Designing a nanobody against a molybdopterin-guanine dinucleotide biosynthesis protein

The target was a molybdopterin-guanine dinucleotide biosynthesis protein from the bacterial phylum Aquificota.

Target sequence: MPKIVGVVGYHNTGKTTLIEKLSKELSLRGYKVGYIKHDPKGHGITDKEGSDTYRLFKVLDKVALLTEGKLTLWERVEDDPLHIVERYFSDFDVVILEGWKSLKGVKKIVLGDLPIEGFHMDESTSLEEVISYVML

The site lay mostly near the target's C-terminus, on a helix and neighbouring loops that mixed acidic, small polar and hydrophobic side chains. The binder was a nanobody of 117 residues, with three variable loops (CDR1, CDR2 and CDR3) on a supporting framework.

Starting sequence: QVQLQESGGGLVQPGGSLRLSCAASGSVSRIGSAGWYRQAPGKQREPVAISGEGGRTYYAEPVKGRFTISRDNAQNKVYLQMNSLKPEDTAVYYCWLGDDDGDGPSWGQGTQVTVSS

Predicted starting complex, target first:
């Protein structure tokens, strides 16, 4: 099972920017890194409205698009990121979750003043300190 | 650049204790954070303990309650007190320092810890 770490904080606290830095450095060190974003309000763009895959996903439980070496998979799942890690990321070294601030049993990097338990980072926190926490 | 020298390793029996030291020399300006990694035979290097900025400490689950990291910033030293040692603690132990320059960690040669009867 991979190491799993949540990155949490209020809106616009730099979560995605930190995750990009972490993912780049962990990958340079030879770790296989995965990423899952929590989008409970469905604001992310996951398909083009009216496309063949969009239309077929309305009537099918699983649809895939294979294009230029990229797989896109649409599947109906529960809001359970640990199950998704087990199902799709079991051979990864690290999986970073953006969001799920209330998820129990997952260590968290906390940006900003969000009052939850975890590794609270600020402007003085080195990247090596964060990486060490991730890999604990 | 910063040079690190780990010391204090050795051969101990299960249940024994060791205190590891890490001395920094060279162009050390200020220790912001520090930590210890270990590498057992045939395994990847893994973090063991972190002393973060502000004095917070974090430990890997297998060592919680047995290992204690501490720092002496005036002497540019980092320590790892290792109690109740187990055979699975056998590894080469490496320290790292997070300085104000933002560079990646420097690694020394490490210090061997062997826990065996």

In each round, a script made one or more swaps in the parent sequence, meaning the best design up to that point. All swaps were in the binder, and residues are numbered sequentially along each chain, not by an antibody scheme. Every structure and outcome here was a computer prediction, untested in the laboratory.

Round 1. The first swap was G to P at position 52, in CDR2. The starting design had no reliable placement on the target, so the glycine's contacts were unknown. The variant ranked worse and was dropped. It could not be placed reliably either, leaving no contacts to explain the result.

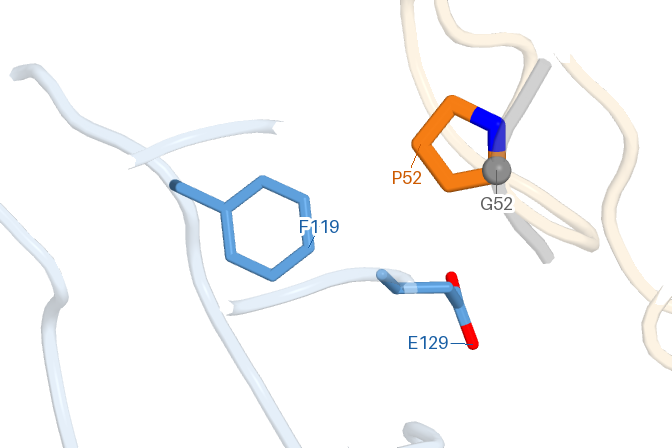
G to P at position 52 is shown near target F119 and E129, with the old residue in gray, the new one in orange and the target's residues in blue. The close-ups each come from a single predicted structure, whose polar contacts are dashed; only those that persist from model to model count as bonds in the text.

Round 2. Y to K at position 58 replaced a CDR2 aromatic ring, whose partners were unknown, with a flexible, positively charged chain. Predicted binding was weaker, and the parent sequence stayed. The binding position remained uncertain, so the loss could not be traced to any interaction.

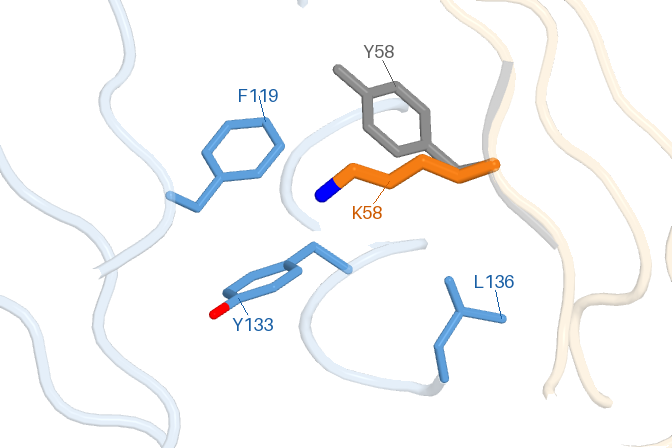
Y to K at position 58 is shown with target F119, Y133 and L136, the old binder laid onto the new pose.

Round 3. In CDR1, S to N at position 33 exchanged a small hydroxyl side chain, with no assignable contacts, for a larger amide. This design ranked worse and was set aside. Again, no dependable complex emerged to show why.

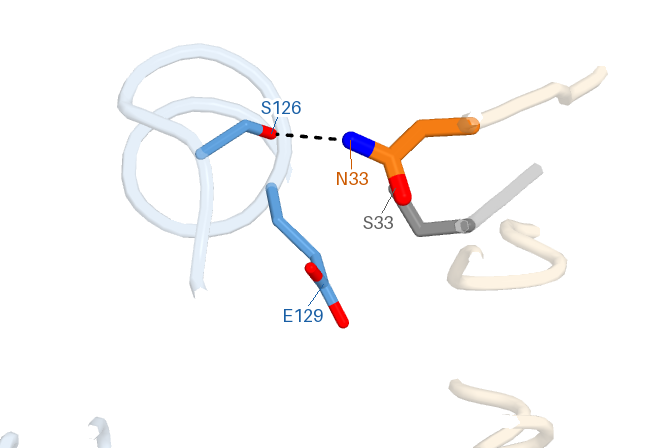
S to N at position 33 appears beside target S126 and E129.

Round 4. Two swaps came together, E to G at position 53 in CDR2 and D to T at position 103 in CDR3. Neither old residue had known contacts. The pair ranked better and became the parent sequence. The nanobody now had a credible placement, in which the backbone of G53 hydrogen-bonded to target E129, while T103 made no lasting contact. Removing two negative charges may have eased the approach to a site carrying target D122, E128 and E129, and glycine may have let the loop draw close. Neither swap was tested alone, so the credit could not be divided.

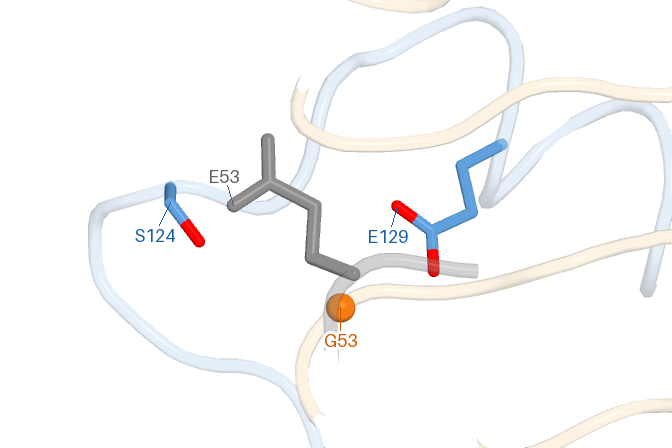
E to G at position 53 is drawn with target S124 and E129.

Round 5. This round combined G to R at position 32 in CDR1 with G to R at position 54 in CDR2. Neither glycine had touched the target consistently. Predicted binding was stronger, and both swaps were carried forward. R32 rested against target S124, and R54 grazed target D122. Long, positive side chains plausibly suited this acidic region, although either arginine could have supplied most of the gain.

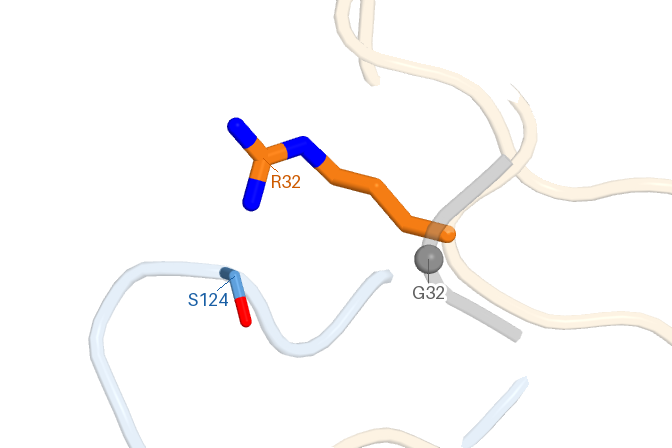
G to R at position 32 is shown next to target S124.

Round 6. The swaps were G to K at position 52 and Y to N at position 58. G52 had lightly touched target E129, and Y58 had lain against target F119 and Y133. The variant ranked far worse and was discarded. It no longer had a reliable placement. Lysine may have been too long for position 52 despite its complementary charge, or the loss of the tyrosine ring may have mattered, or both.

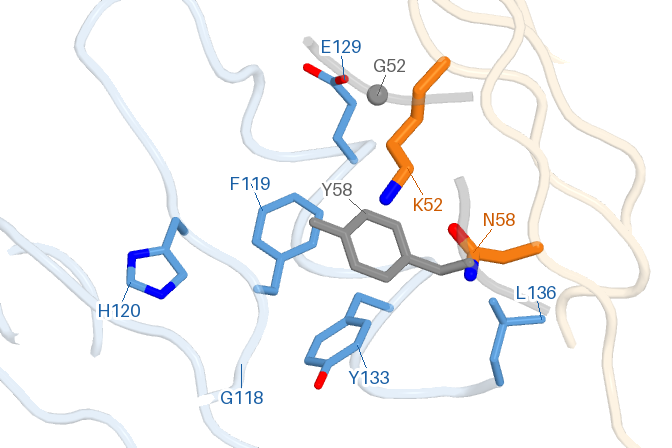
G to K at position 52 and Y to N at position 58 appear among target residues including F119, E129 and Y133.

Round 7. I to Y at position 50 changed a CDR2 residue that had nestled against target S132, Y133 and L136. Predicted binding was much weaker, so isoleucine stayed. The variant could not be positioned with confidence. A likely reading was that this largely hydrophobic patch suited a compact, branched side chain and could not accommodate a long ring with a polar tip.

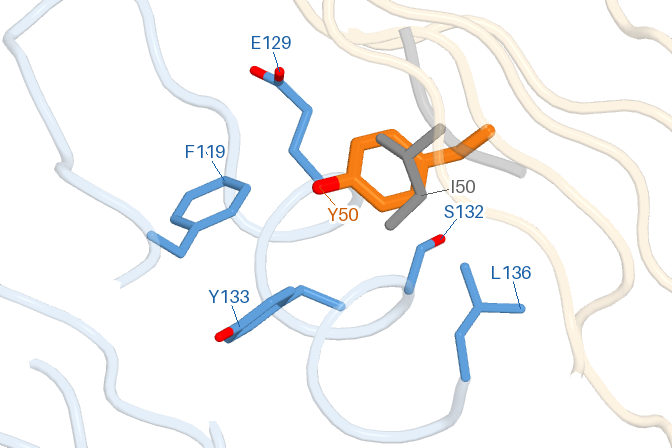
I to Y at position 50 is shown with target F119, E129, S132, Y133 and L136.

Round 8. In CDR3, W to H at position 96 altered a residue whose broad ring had leaned on target E128 and E129. The design ranked far worse and was dropped, with no trustworthy complex to inspect. Glutamates have nonpolar carbons beneath their charged tips, and the smaller, more polar histidine may have covered these poorly.

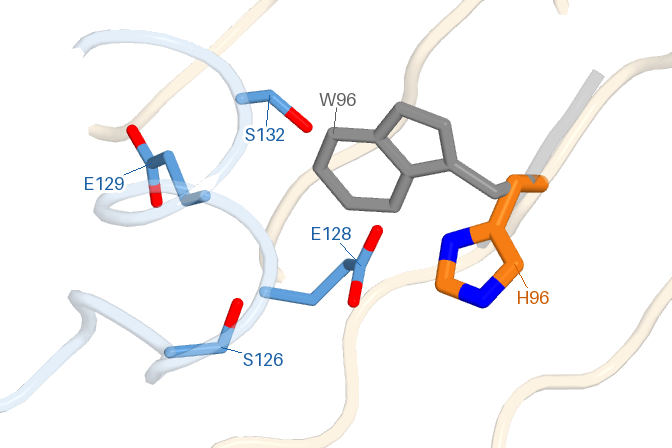
W to H at position 96 appears with target S126, E128, E129 and S132.

Round 9. Y to R at position 59 replaced a CDR2 tyrosine that had only brushed target L136. Predicted binding was weaker, and the parent sequence was retained. The arginine brushed the same leucine, so the contacts did not explain the difference. Adding positive charge was evidently no general recipe, even for a site with several acidic residues.

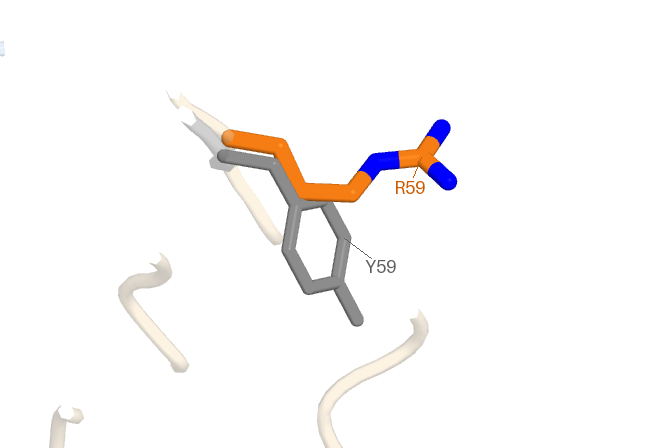
Y to R at position 59 is shown with no target residue near enough to be drawn.

Round 10. I to E at position 50 put a carboxylate where isoleucine had met target S132, Y133 and L136. This swap ranked far worse and was rejected. The nanobody's placement became uncertain. Burying a charge against hydrophobic residues is generally costly, and the nearby target E129 may have added repulsion.

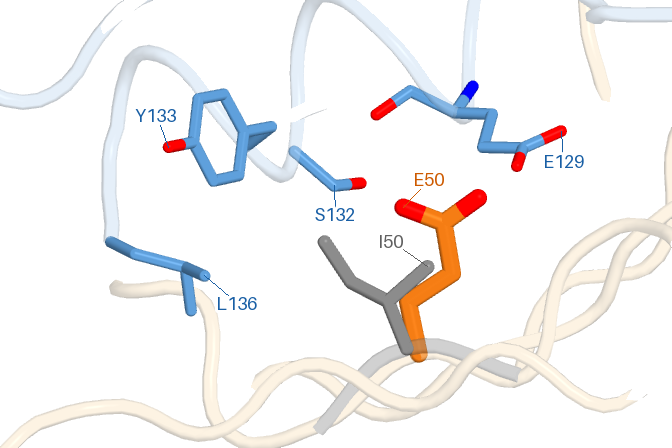
I to E at position 50 is shown with target E129, S132, Y133 and L136, the variant laid onto the earlier design's pose.

Round 11. R to S at position 54 was paired with Y to Q at position 58. R54 had just reached target D122, while Y58 had pressed against target F119 and Y133. Predicted binding was weaker, and neither swap was kept. No dependable placement was found. The pair removed both a positive charge near an aspartate and a ring among aromatic neighbours, and either loss might have been responsible.

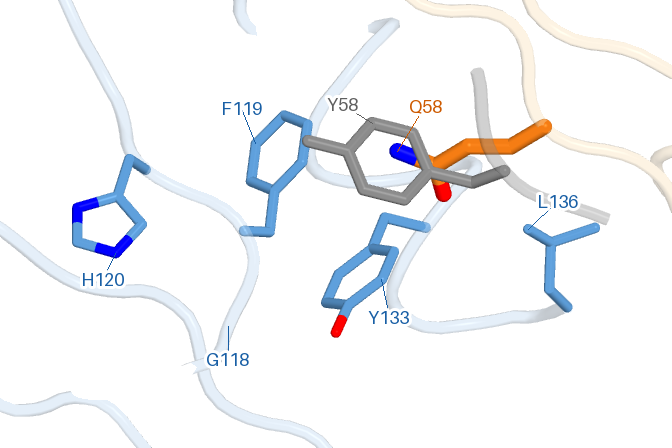
Y to Q at position 58 is drawn among target G118, F119, H120, Y133 and L136.

Round 12. The swaps were Y to S at position 58 and W to F at position 96. Y58 had contacted target F119 and Y133, and W96 had covered target E128 and E129. The variant ranked about the same, so the parent sequence stayed. S58 only skimmed target F119, Y133 and L136, while F96 still rested on target E128. Hydrogen bonds from binder S33 to target E129 and from binder Y37 to target E128 disappeared. In exchange, binder R32 hydrogen-bonded to the backbone of target E123, binder R54 formed a salt bridge with that glutamate, and binder R56 settled against target F119. These gains may have offset the losses. The tie suggested that phenylalanine could do part of tryptophan's job, and that a ring at position 58 was dispensable in this combination.

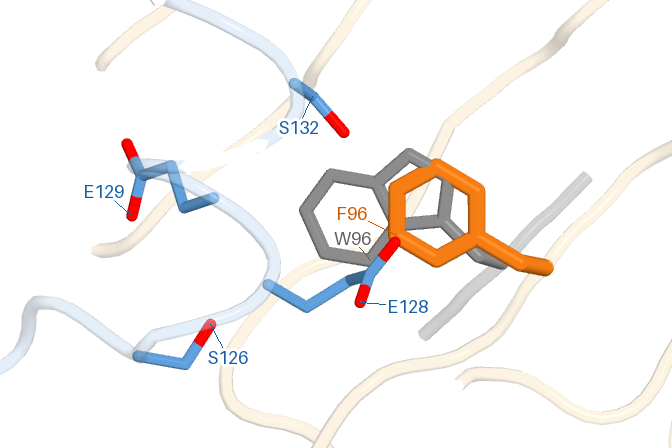
W to F at position 96 is shown beside target S126, E128, E129 and S132.

Round 13. The same two residues changed again, with Y to W at position 58 and W to R at position 96. In the parent sequence, the first lay on target F119 and Y133 and the second on target E128 and E129. Predicted binding was far weaker, and the variant, which had no reliable placement, was discarded. Arginine might seem a natural partner for two glutamates, but the results with histidine and phenylalanine pointed to a need for a hydrophobic ring. Extra bulk at position 58 could also have contributed.

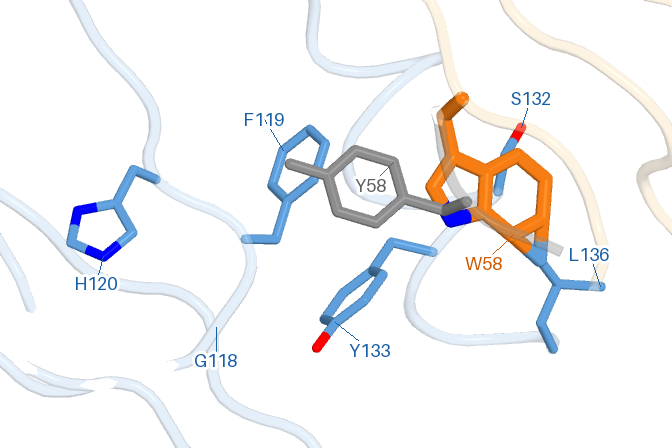
Y to W at position 58 appears with target residues including F119, Y133 and L136.

Round 14. G to P at position 52 was applied to the current parent sequence, in which the glycine made only glancing contact with target E129. It ranked better and was carried forward. P52 sat against target F119. Proline's compact ring often fits well on an aromatic face, and it may also have stiffened the loop. The same swap had ranked worse in round 1, so its value apparently depended on the swaps adopted since, perhaps including the flexible G53 next door.

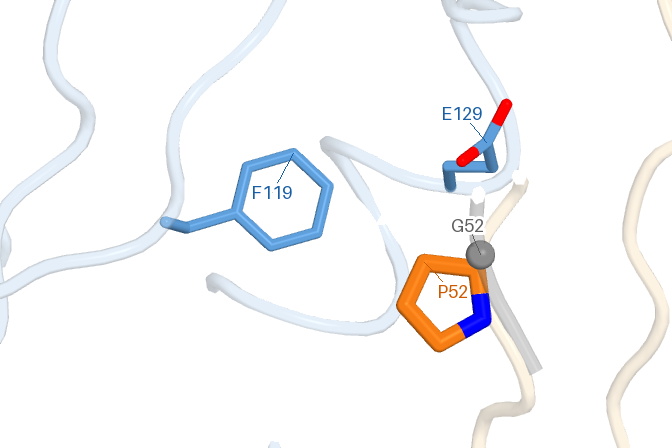
G to P at position 52 is drawn with target F119 and E129.

Round 15. S to H at position 33 came with R to H at position 54. S33 had both touched and hydrogen-bonded to target E129, while R54 by now lay against target H120 and formed a salt bridge with target D122. The pair ranked far worse and was dropped. H33 kept both kinds of contact with target E129, and H54 lay against target D122 with a hydrogen bond in place of the salt bridge. Elsewhere, binder R56 gained a salt bridge with target E117, and binder Y37 lost its hydrogen bond to target E128. Trading arginine for a mostly neutral histidine, or crowding position 33, may have hurt, but the contacts only partly explained so large a drop.

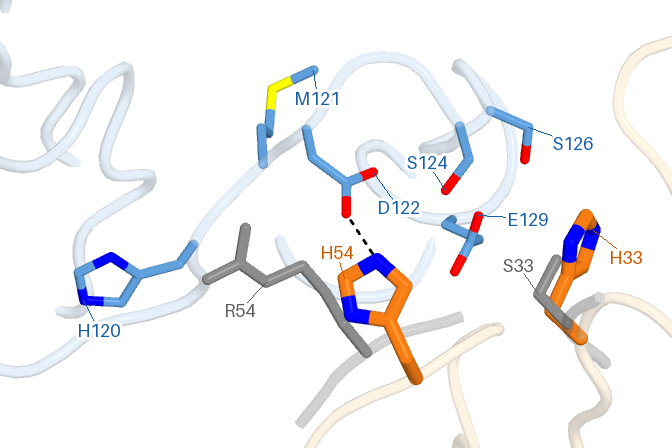
S to H at position 33 and R to H at position 54 are shown with target residues including H120, D122 and E129.

Round 16. This round joined R to D at position 32 with Y to F at position 58. R32 had hydrogen-bonded to target S124, and Y58 had rested on target F119 and Y133. Predicted binding was weaker, leaving the parent sequence unchanged. D32 sat close to the like charge of target E129, F58 lay against target G118, F119 and Y133, and binder R56 gained a salt bridge with target E117. Because the ring contacts survived, repulsion at position 32 seemed the likelier cause, although the missing tyrosine hydroxyl could not be ruled out.

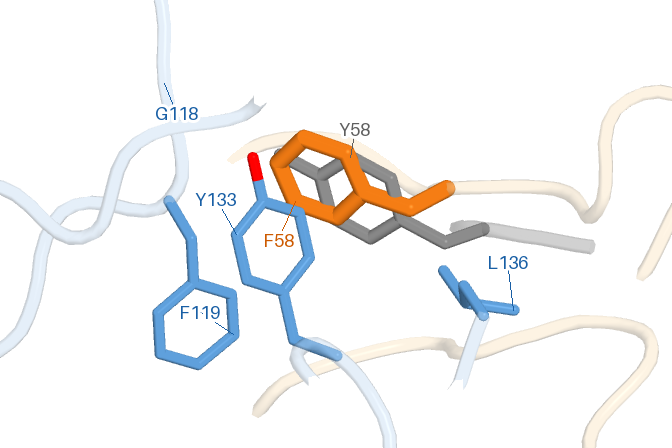
Y to F at position 58 appears beside target G118, F119, Y133 and L136.

Round 17. I to S at position 50 placed a small polar residue where isoleucine had fitted against target S132, Y133 and L136. The design ranked far worse and was rejected. Its position on the target was unresolved. Serine probably left the hydrophobic patch uncovered. Together with tyrosine and glutamate, it suggested that both size and nonpolar character mattered here.

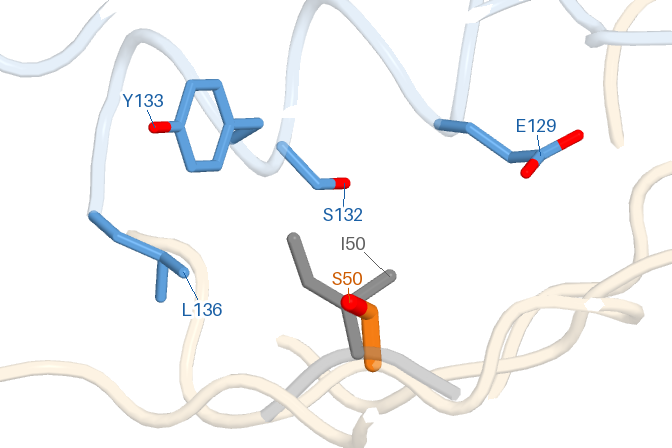
I to S at position 50 is shown with target E129, S132, Y133 and L136, the variant superimposed on the earlier design's pose.

Round 18. G to T at position 98 added a side chain at a CDR3 position that had made no consistent contact with the target. Predicted binding was stronger, and the swap was kept. T98 lightly touched target S126, while binder Y37 lost its close packing against target S132. These small changes did not clearly account for the gain, though threonine may have steadied the loop by restricting its backbone.

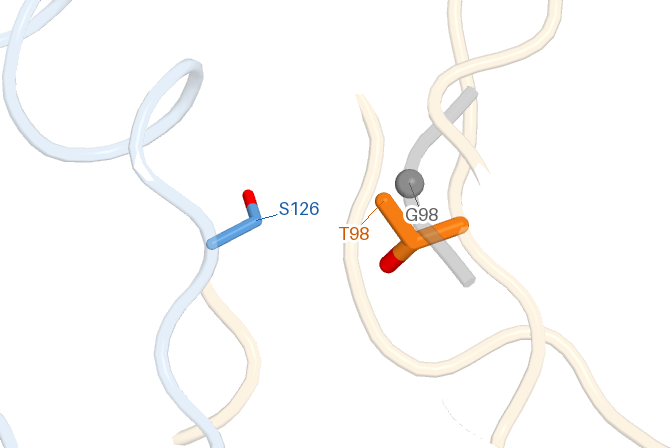
G to T at position 98 is drawn next to target S126.

The design from round 18 was the best overall. It ranked far better than the start and had a confidently predicted interface. It carried G to R at position 32, G to P at position 52, E to G at position 53, G to R at position 54, G to T at position 98 and D to T at position 103.

Final sequence: QVQLQESGGGLVQPGGSLRLSCAASGSVSRIRSAGWYRQAPGKQREPVAISPGRGRTYYAEPVKGRFTISRDNAQNKVYLQMNSLKPEDTAVYYCWLTDDDGTGPSWGQGTQVTVSS

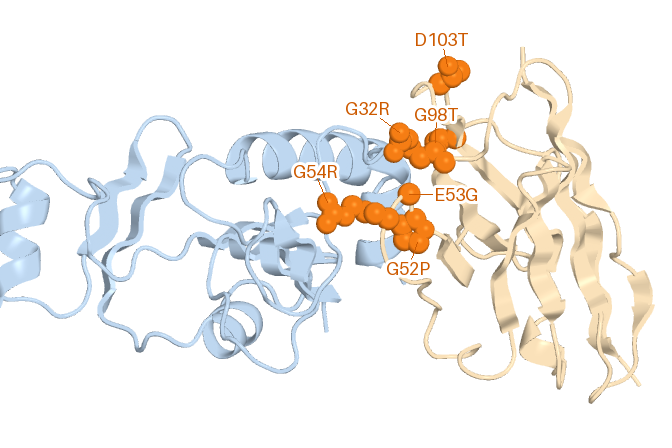
The whole final complex is shown with the target in pale blue, the binder in pale orange and the side chains that differ from the start as orange spheres.

Against this target, the predictions favored well-fitted nonpolar contacts bordered by hydrogen bonds and selectively placed positive charge. The nonpolar part called for a branched hydrophobic residue, isoleucine, at position 50 against target S132, Y133 and L136, and a hydrophobic ring at position 96 against target E128 and E129. A compact proline at position 52 met target F119, though it helped only after other swaps were in place. Tyrosine at position 58 lay on target F119 and Y133 and hydrogen-bonded to the backbone of target G118, and no variant lacking it ranked better.

Around these contacts, the predictions favored arginines at positions 32 and 54, facing target S124 and D122, with a small serine at position 33 and the backbone of G53 both hydrogen-bonding to target E129. Threonine was preferred to glycine at position 98. Several residues that were never varied also carried the modelled interface. Binder Y37 hydrogen-bonded to target E128 and S132, binder P47 lay against target S132, M135 and L136, binder Q44 met target Y31, and binder P105 and W107 rested on target E128.

The predictions argued against bulky, charged or small polar residues at position 50, histidine at position 96 and arginine at position 59. On the less direct evidence of paired swaps, they also disfavored acidic residues at positions 32 and 53 near target E129, histidines at positions 33 and 54, and long, positive side chains at positions 52 and 96, where shape seemed to matter more than matching the target's charge.